The target is the putative auto-transporter adhesin head GIN domain-containing protein from Parabacteroides, or possibly one domain of it: MRTRMMALFALIAFCVMPIEAKKVKGNGDIITKEISVRDYSAIKVGSTAMGYSDSWFSLFSRGGNPSYVFGYTQGESASLRITIDENLYPYINVQVKNEELSISTENGTQLSPTRFKIEGTSKKLEKIQMSGCMDFVLRSALSGDDLEIIATRGSDVKMEQPINVSNCIIEATSGSDIIFNDLTTRIIRGRASGGSDLKLTGKAENGEYSASGGSDIKAYDLILNQLECSASGGSDIYTHVTDYIKASASGGSDVHYKGSARSDTSTSGGSDIIKEGN

The starting binder is a helical miniprotein of 94 residues: DAEEELQEFLKFVARLKKEAEEFKKSSPSGEEVKEKKKEVKRSFKPLYRFADQAESLAEDEEEKEKIEKIVEEAEKEIEEILKILKKAEKANKQ

Here is the predicted structure of the unmutated complex.
């Protein structure tokens, strides 16, 4: 493309031009695409670079994430619908492999949609993995055996419909939140770290909670028979346990529990474990 | 320039840490501490959003590692800020 003399002038021009990466803003011409997909039992939204800004300060001042949403319904067949700016759709990759629906953006591309909504249906859902600042919302009751949820990098998961599963494992990291409004399970394992929160409502038999890095587990409304939990790094756990609780707290963290449970507690580093009643 | 913006974010976090120390010295109420903790926790989401942007633009693994190190430093400082606020909360209970 360039001669030796043009290379010198091009170097000066390069100081003004963006580096190789593509930044694409949505054109505001919203389309909806129905995508034929095989049945899936896992959802992965990852490696997405959405909601870019030229300045971190504007992201901070919004008071929250832009709402890009995956809405899921458990139903009798698989379906997928994507609503997005027409000019951005070609950058969206959709694949179902090994019963996992994967949605991502082309590597090296930053997208700024004016609208981005995904609507998915399948017969069962056993795993949800959200990243890239897209939120997940459960739109129907969900039943099954195992449910695993991983929310990271500013993605929130809102399980606001009734859930009946046997084993539930959830992890929120890197500024992500997970909310359950009506969970019935036998086993719940919940981990929150990196400024992430869990808000849990329902009932379970056995639980394991871990909160660290300024994270909170707000689970007064999830009644457990037995719990083992730990809080560290300025984190708090709120729980309700009927039979037995083993709790540890360190690094300026607190554990608040209620219920009739007998307890085995350990504290250090300016931490408290407080029984708040029955 | 993504690396430059992340360095500005680190300066912002350093300012928040200084404000948290001064906030602790002011003997704030429990409600004031609660609001300050919410403000600090909101800093994690913009950090990770911008980090995702910066990593998607990285040309090689060396640049990616530089971005990840800056993010880890910011995470560590935000966690320290939350610990300062926890100490302020406990001082009020006395």
């Amino acid at each position: 493309m360039r001669t030796r003399m043009m290379a010198l002038f091009a170097l000066i021009a390069f100081c003004v031009m963006p580096i190789e990466a593509k930044k694409v803003k949505g054109n505001g011409d919203i389309i909806t695409k129905e995508i034929s997909v095989r049945d899936y039992s896992a959802i992965k939204v990852g490696s997405t670079a959405m909601g870019y800004s030229d300045s971190w300060f504007s992201l901070f001042s919004r008071g929250g994430n832009p709402s890009y949403v995956f809405g899921y319904t458990q139903g009798e067949s698989a379906s997928l619908r994507i609503t997005i700016d027409e000019n951005l759709y070609p950058y969206i990759n959709v694949q179902v492999k090994n019963e996992e629906l994967s949605i991502s953006t082309e590597n090296g591309t930053q997208l700024s949609p004016t609208r981005f909504k995904i609507e998915g249906t399948s017969k069962k859902l056993e795993k949800i993995q959200m990243s890239g600042c897209m939120d997940f919302v459960l739109r129907s009751a969900l039943s099954g055996d195992d449910l695993e949820i991983i929310a990271t990098r500013g993605s929130d998961v809102k399980m606001e419909q009734p859930i009946n599963v046997s084993n539930c494992i959830i992890e929120a990291t890197s500024g992500s939140d997970i909310i359950f409004n009506d969970l019935t399970t036998r086993i719940i394992r919940g981990r929150a770290s990196g400024g992430s929160d869990l808000k849990l409502t329902g009932k379970a038999e056995n639980g394991e909670y871990s909160a660290s890095g300024g994270s909170d587990i707000k689970a007064y409304d999830l009644i457990l028979n037995q719990l083992e939990c730990s809080a560290s790094g300025g984190s708090d756990i709120y729980t309700h346990v009927t039979d037995y609780i083993k709790a540890s707290a360190s690094g300026g963290s607190d554990v608040h529990y209620k219920g009739s449970a007998r307890s085995d507690t350990s504290t250090s580093g300016g931490s408290d474990i407080i029984k708040e009643g029955n | 320039d993504a690396e430059e913006e992340l360095q500005e974010f680190l300066k912002f976090v350093a300012r928040l840490k200084k404000e948290a120390e001064e906030f602790k010295k002011s003997s704030p109420s429990g409600e004031e501490v609660k609001e300050k903790k919410k403000e600090v926790k909101r800093s994690f989401k913009p950090l990770y959003r911008f980090a995702d942007q910066a990593e998607s633009l990285a040309e090689d693994e060396e640049e990616k590692e530089k971005i990840e190190k800056i993010v880890e430093e910011a995470e560590k400082e935000i966690e320290e800020i939350l610990k300062i606020l926890k100490k302020a909360e406990k001082a009020n209970k006395q």

The site has three parts. Target W56, L59 and F60 form a hydrophobic patch, met by the binder's first and second helices. A series of glycine-rich target loops lies against the second and third helices, and beside these runs a row of target aspartates, including D156, D197, D216, D236, D254 and D272. All structures and binding outcomes described here are computed, not measured. Each design is compared with the template, the best sequence up to that point, and mutations always refer to the binder.

## Design 1: E5G/P46L

In the starting binder, E5 rests on target W56, and P46 on target L59 and F60. In essence, E5G/P46L leaves predicted binding about as it was, and the template is kept. G5 loses the tryptophan contact and the binder shifts, but L46 still meets both hydrophobic residues, suggesting that another nonpolar side chain can serve there.

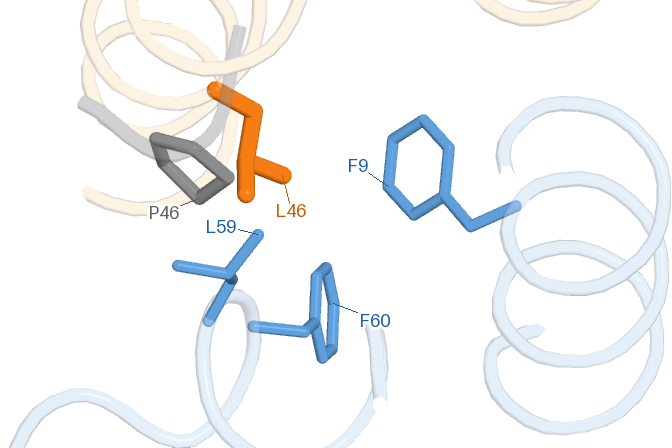
P46L beside target L59 and F60, with the old side chain in gray, the new in orange and target residues in blue. Each close-up shows one of several predicted models, with close polar atoms joined by dashes; the text goes by what most predictions agree on, which may be fewer bonds.

## Design 2: F12Y/D52L/E79F

F12 lies against target W56 and F60, D52 forms a salt bridge with target R153, and E79 touches target G213. For this variant, predicted affinity rises, and it becomes the template. Y12 and F79 keep their predecessors' contacts, while L52 gives up the salt bridge and lies against target G132 and R153. Added nonpolar contact may outweigh an exposed ion pair, though no mutation is isolated.

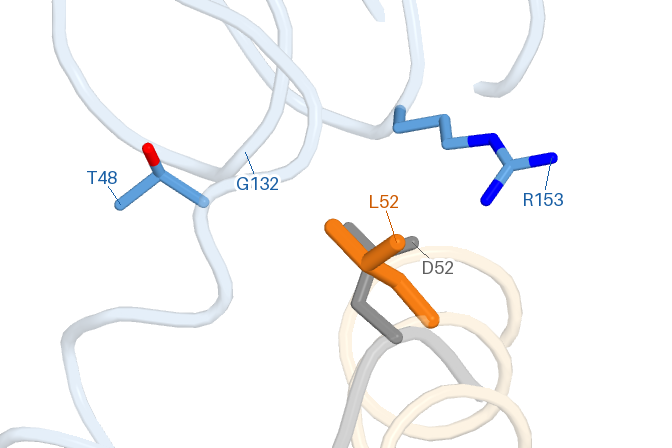
D52L with target T48, G132 and R153.

## Design 3: K45E/F79R

K45 pairs with target D156 and D177 and hydrogen-bonds to the target G175 backbone; F79 covers target G213. K45E/F79R is expected to make the binder less potent than the template. R79 still reaches the glycine, but E45 has no stable partner. Placing a negative charge near the aspartates is the likelier cause.

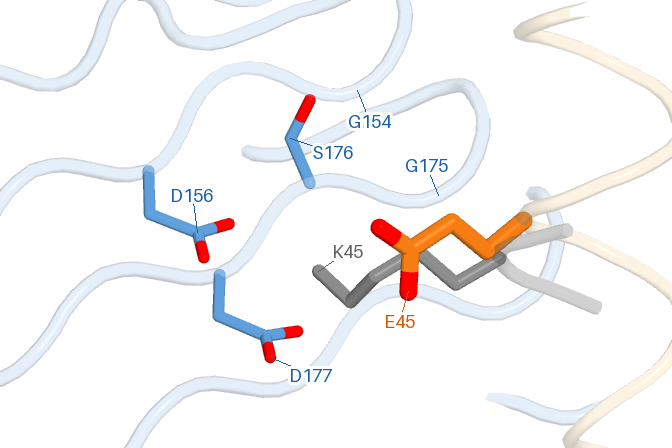
K45E with target D156, G175 and D177.

## Design 4: F9L/K86E

F9 contacts target W56, while K86 lies on target G252 and pairs with target D254. The modelled result is that binding deteriorates. L9 retains the tryptophan contact and E86 the glycine contact, but the salt bridge is gone. Charge reversal beside the acidic row is again a plausible reason, although binder E5 also loses its hold on target W56.

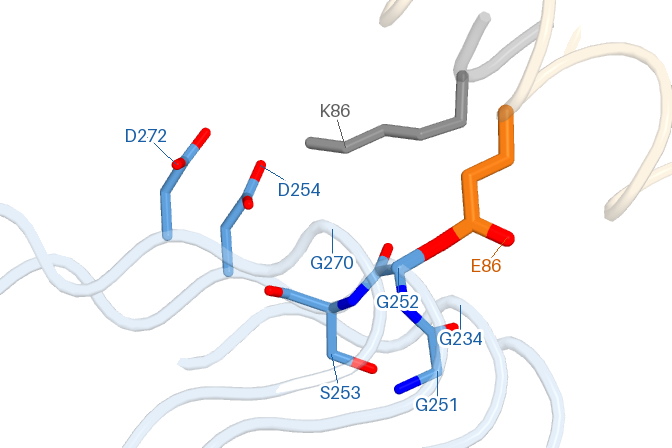
K86E with target G252, D254 and D272.

## Design 5: E5W/K45H

E5 touches target S55 and W56, and K45 bridges target D156 and D177. Together, the mutations reduce predicted binding. W5 moves to target S53 and D54. H45 keeps the hydrogen bond to the target G175 backbone but forms no salt bridge. Histidine is short and mostly uncharged, so this result, like that with glutamate, suggests that position 45 benefits from a positive charge.

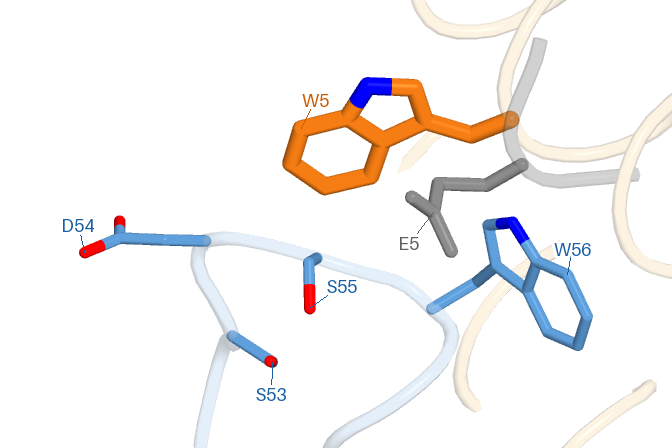
E5W with target S53, D54, S55 and W56.

## Design 6: P46E/L82P/K90R

P46 sits on target L59 and F60, L82 grazes target G214, and K90 engages target G270 and D272. Computed affinity falls relative to the template. R90 keeps those partners and adds target D254, so it seems an unlikely culprit. E46 brings a charge to the hydrophobic patch and loses target L59, while P82 may strain the third helix. Either could underlie the accompanying shift of the binder.

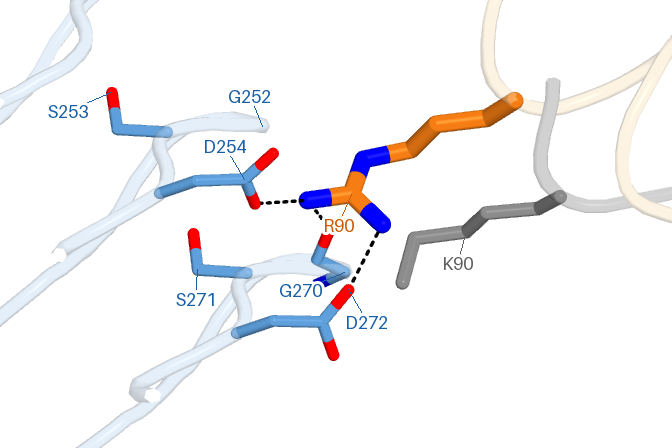
K90R with target D254, G270, S271 and D272.

## Design 7: E5Q/K37E/R42K

E5 contacts target S55 and W56, K37 pairs with target D236, and R42 only brushes target F60. The variant is predicted to be about as potent as the template, which stays in place. Q5 hydrogen-bonds to target S55 and W56, and K42 remains marginal. E37 now faces target D236 with a like charge, so either this salt bridge matters little or the glutamine compensates.

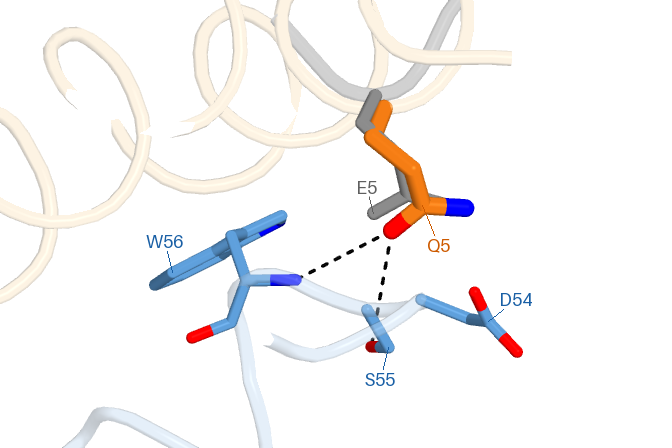
E5Q with target D54, S55 and W56.

## Design 8: F44Y/Q53P

F44 lies on target G194 and G195. Q53 touches target Y52, S53 and Q110, with hydrogen bonds to the last two. Here predicted binding improves, and both mutations enter the template. Y44 settles on target G175 and G195, where the absence of side chains lets a flat ring approach the backbone. P53 retains only contact with target Q110. The contacts do not readily explain the gain, since several polar interactions are lost.

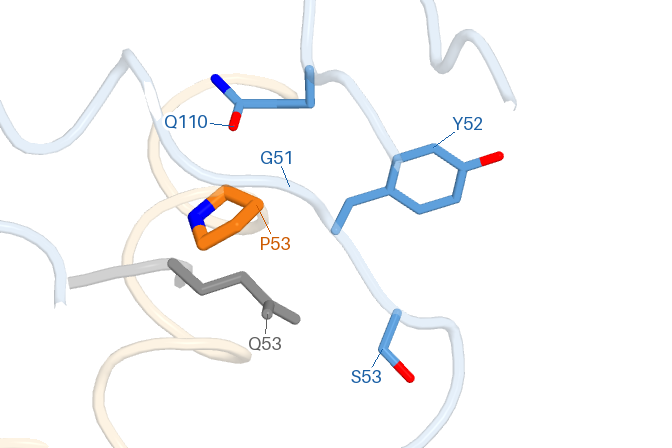
Q53P with target Y52, S53 and Q110.

## Design 9: Y44F/P53A/K93L

Y44 covers target G175 and G195, P53 meets target Q110, and K93 is barely within reach of target D254. The net effect is a large drop in predicted binding. F44 keeps only target G195, A53 makes glancing contacts, and L93 has no steady partner. The loss supports the value of the tyrosine and proline pair, without separating them or excluding a role for position 93.

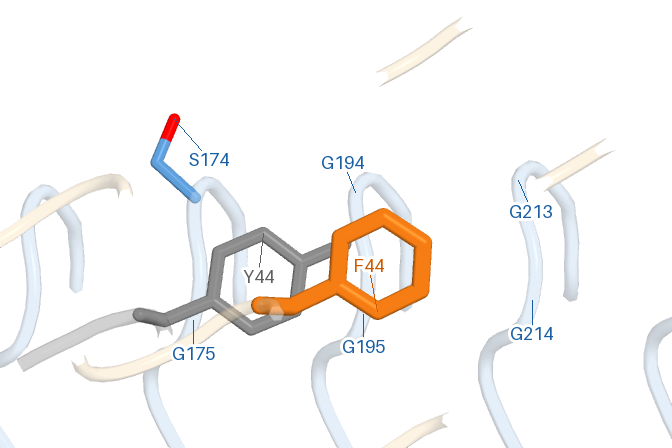
Y44F with target G175, G194 and G195.

## Design 10: K37Q/K41M/F50L

K37 pairs with target D216 and D236. K41 bridges target D197 and D216 and hydrogen-bonds to the target G214 backbone, while F50 lies along target D54, S55 and W56. Predicted affinity falls steeply. Neither Q37 nor M41 can form a salt bridge, and L50 touches only the tryptophan. Because K37E was tolerated earlier, losing K41, or both lysines at once, is the more probable electrostatic cause; F50L may also contribute.

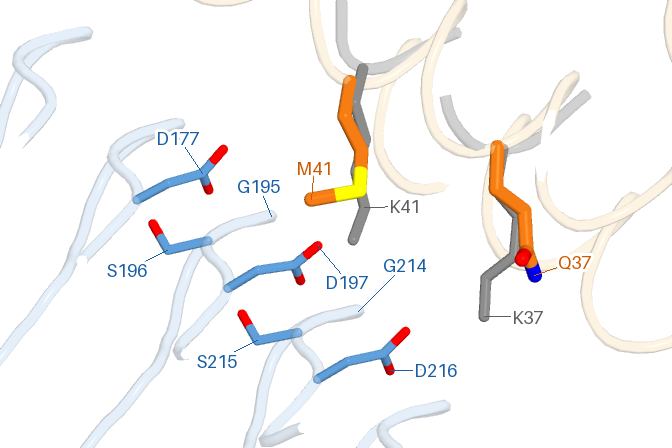
K41M and K37Q with target D197, G214 and D216.

## Design 11: E8R/Y12F/P46K

E8 skims target W56, Y12 contacts target W56 and F60, and P46 rests on target F60. These mutations are expected to render the binder far less potent. R8 leans on the tryptophan and F12 keeps the tyrosine's partners. K46 leaves target F60 for target L59, hydrogen-bonding to its backbone, and the binder shifts. Taken with the leucine and glutamate variants, this suggests that position 46 tolerates a nonpolar residue better than either charge.

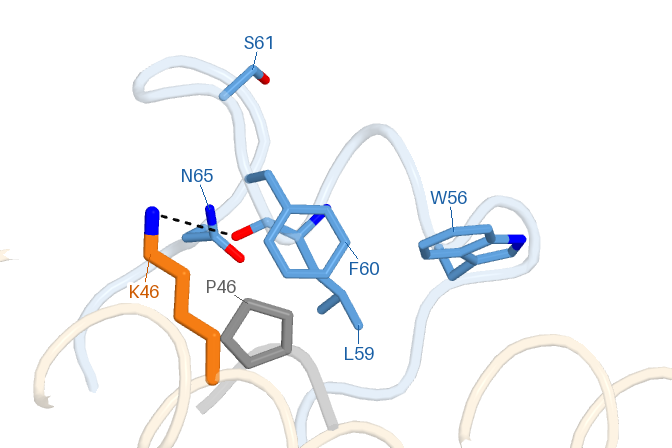
P46K with target W56, L59 and F60.

## Design 12: Y48W/F50V/F79E

Y48 lies against target R153 and S174, F50 against target D54, S55 and W56, and F79 against target G213 and G233. Modelled binding improves greatly, and this design becomes the template. W48 keeps the tyrosine's contacts and adds a hydrogen bond to the target S174 backbone. V50 fits against target Y52 and W56, and E79, the starting residue restored, touches target G194 and G213. The smaller valine may let the helices seat better, as binder F9 now reaches target F60, but the credit is shared among the mutations.

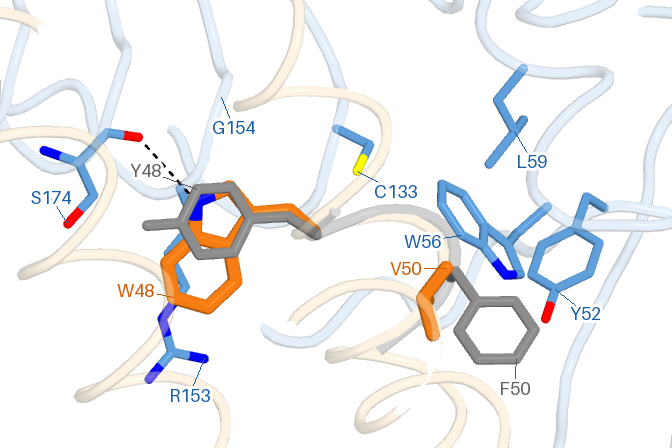
Y48W and F50V with target Y52, W56, R153 and S174.

## Design 13: K11E/R49K/K93R

K11 and K93 have no stable target partners. R49 lies among target M50, L59 and C133 and hydrogen-bonds to target N65 and the P66 backbone. Predicted binding is essentially unchanged, so the template stands. K49 preserves all of these contacts except the methionine, suggesting that either long, basic side chain fits. E11 stays clear of the target, and R93 pairs with target D254 and D272.

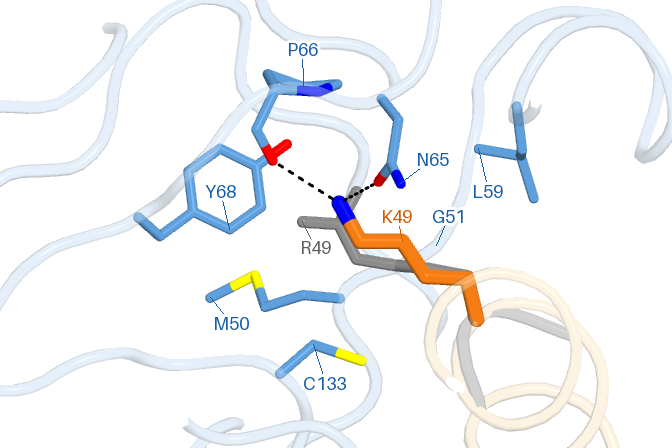
R49K with target M50, L59, N65, P66 and C133.

## Design 14: R42K/K93R

R42 makes only fleeting contact with target F60, and K93 has no lasting partner. Computed affinity stays level, and neither mutation is retained. K42 is as peripheral as the arginine, and R93 again bridges target D254 and D272. Salt bridges from the binder's tail appear to add little, perhaps because they are mobile and exposed to water.

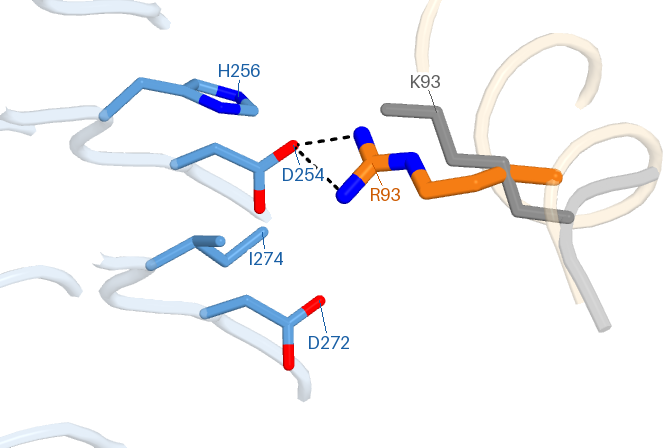
K93R with target D254 and D272.

## Design 15: W48F/L52N

W48 rests on target R153 and S174, hydrogen-bonding to the serine backbone, and L52 touches target G132. The variant is expected to be roughly as potent as the template, which is kept. F48 maintains the packing without the hydrogen bond, while N52 forms one with target R153. Unless the changes offset each other, an aromatic ring at 48 matters more than its hydrogen bond, and position 52 need not be hydrophobic.

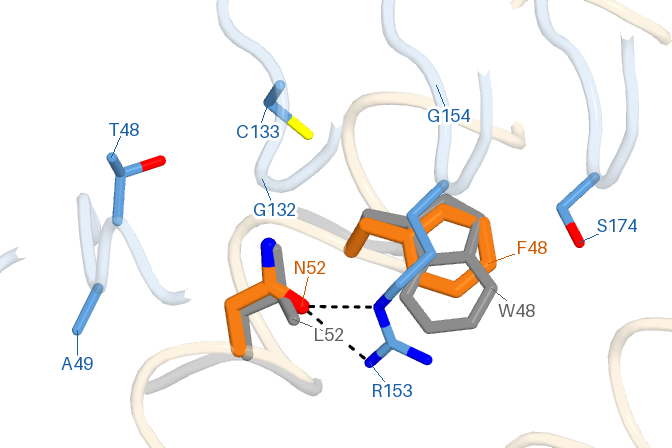
W48F and L52N with target G132, R153 and S174.

## Design 16: E8T/Y12I/Y44Q

E8 touches target W56, and Y12 both W56 and F60. Y44 spreads across target S174, G175 and G195 and hydrogen-bonds to the target G194 backbone. Predicted binding deteriorates sharply. T8 and I12 still meet the tryptophan, but both I12 and binder P46 lose target F60. Q44 hydrogen-bonds to the glycine loops yet covers less of them. The loss of aromatic surface at 12, 44 or both is the likely reason.

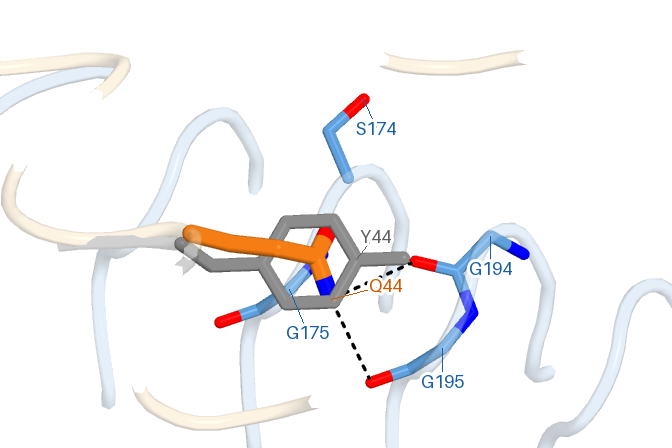
Y44Q with target S174, G175, G194 and G195.

## What the target favors

Design 12 is the best overall. It carries F12Y/F44Y/Y48W/F50V/D52L/Q53P and is predicted to bind far better than the starting binder: DAEEELQEFLKYVARLKKEAEEFKKSSPSGEEVKEKKKEVKRSYKPLWRVALPAESLAEDEEEKEKIEKIVEEAEKEIEEILKILKKAEKANKQ

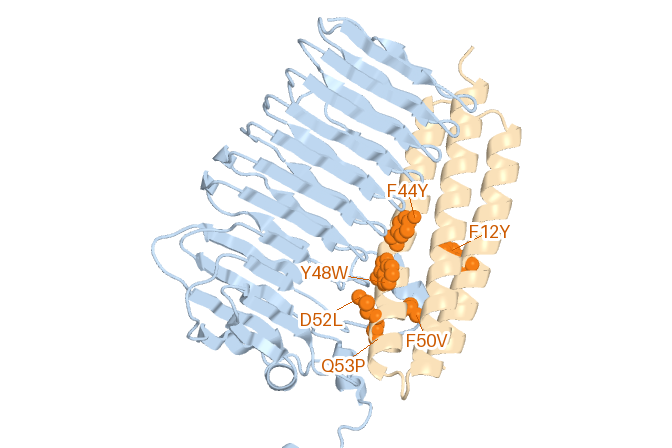
The final complex, with the target in pale blue, the binder in pale orange and side chains that differ from the start as orange spheres.

Since the mutations were made in groups, preferences at single positions are inferences. Against target W56, L59 and F60, the predictions favor aromatic residues at binder positions 9 and 12, an uncharged, nonpolar residue at 46, and valine at 50. Over the target's glycine-rich loops and R153, they favor flat rings: tyrosine at 44 and tryptophan or phenylalanine at 48. Proline at 53 accompanies the best designs, and either arginine or lysine serves at 49.

Along the target's aspartate row, the predictions favor lysines at binder positions 41, 45 and 86, with K90 continuing the series. Positions 37, 42 and 93 appear less sensitive, and extra salt bridges from the tail bring no predicted gain. The changes to avoid are removing or reversing the central positive charges, placing a charge at 46, replacing the rings at 12 and 44 with nonaromatic side chains, and probably putting proline within the third helix.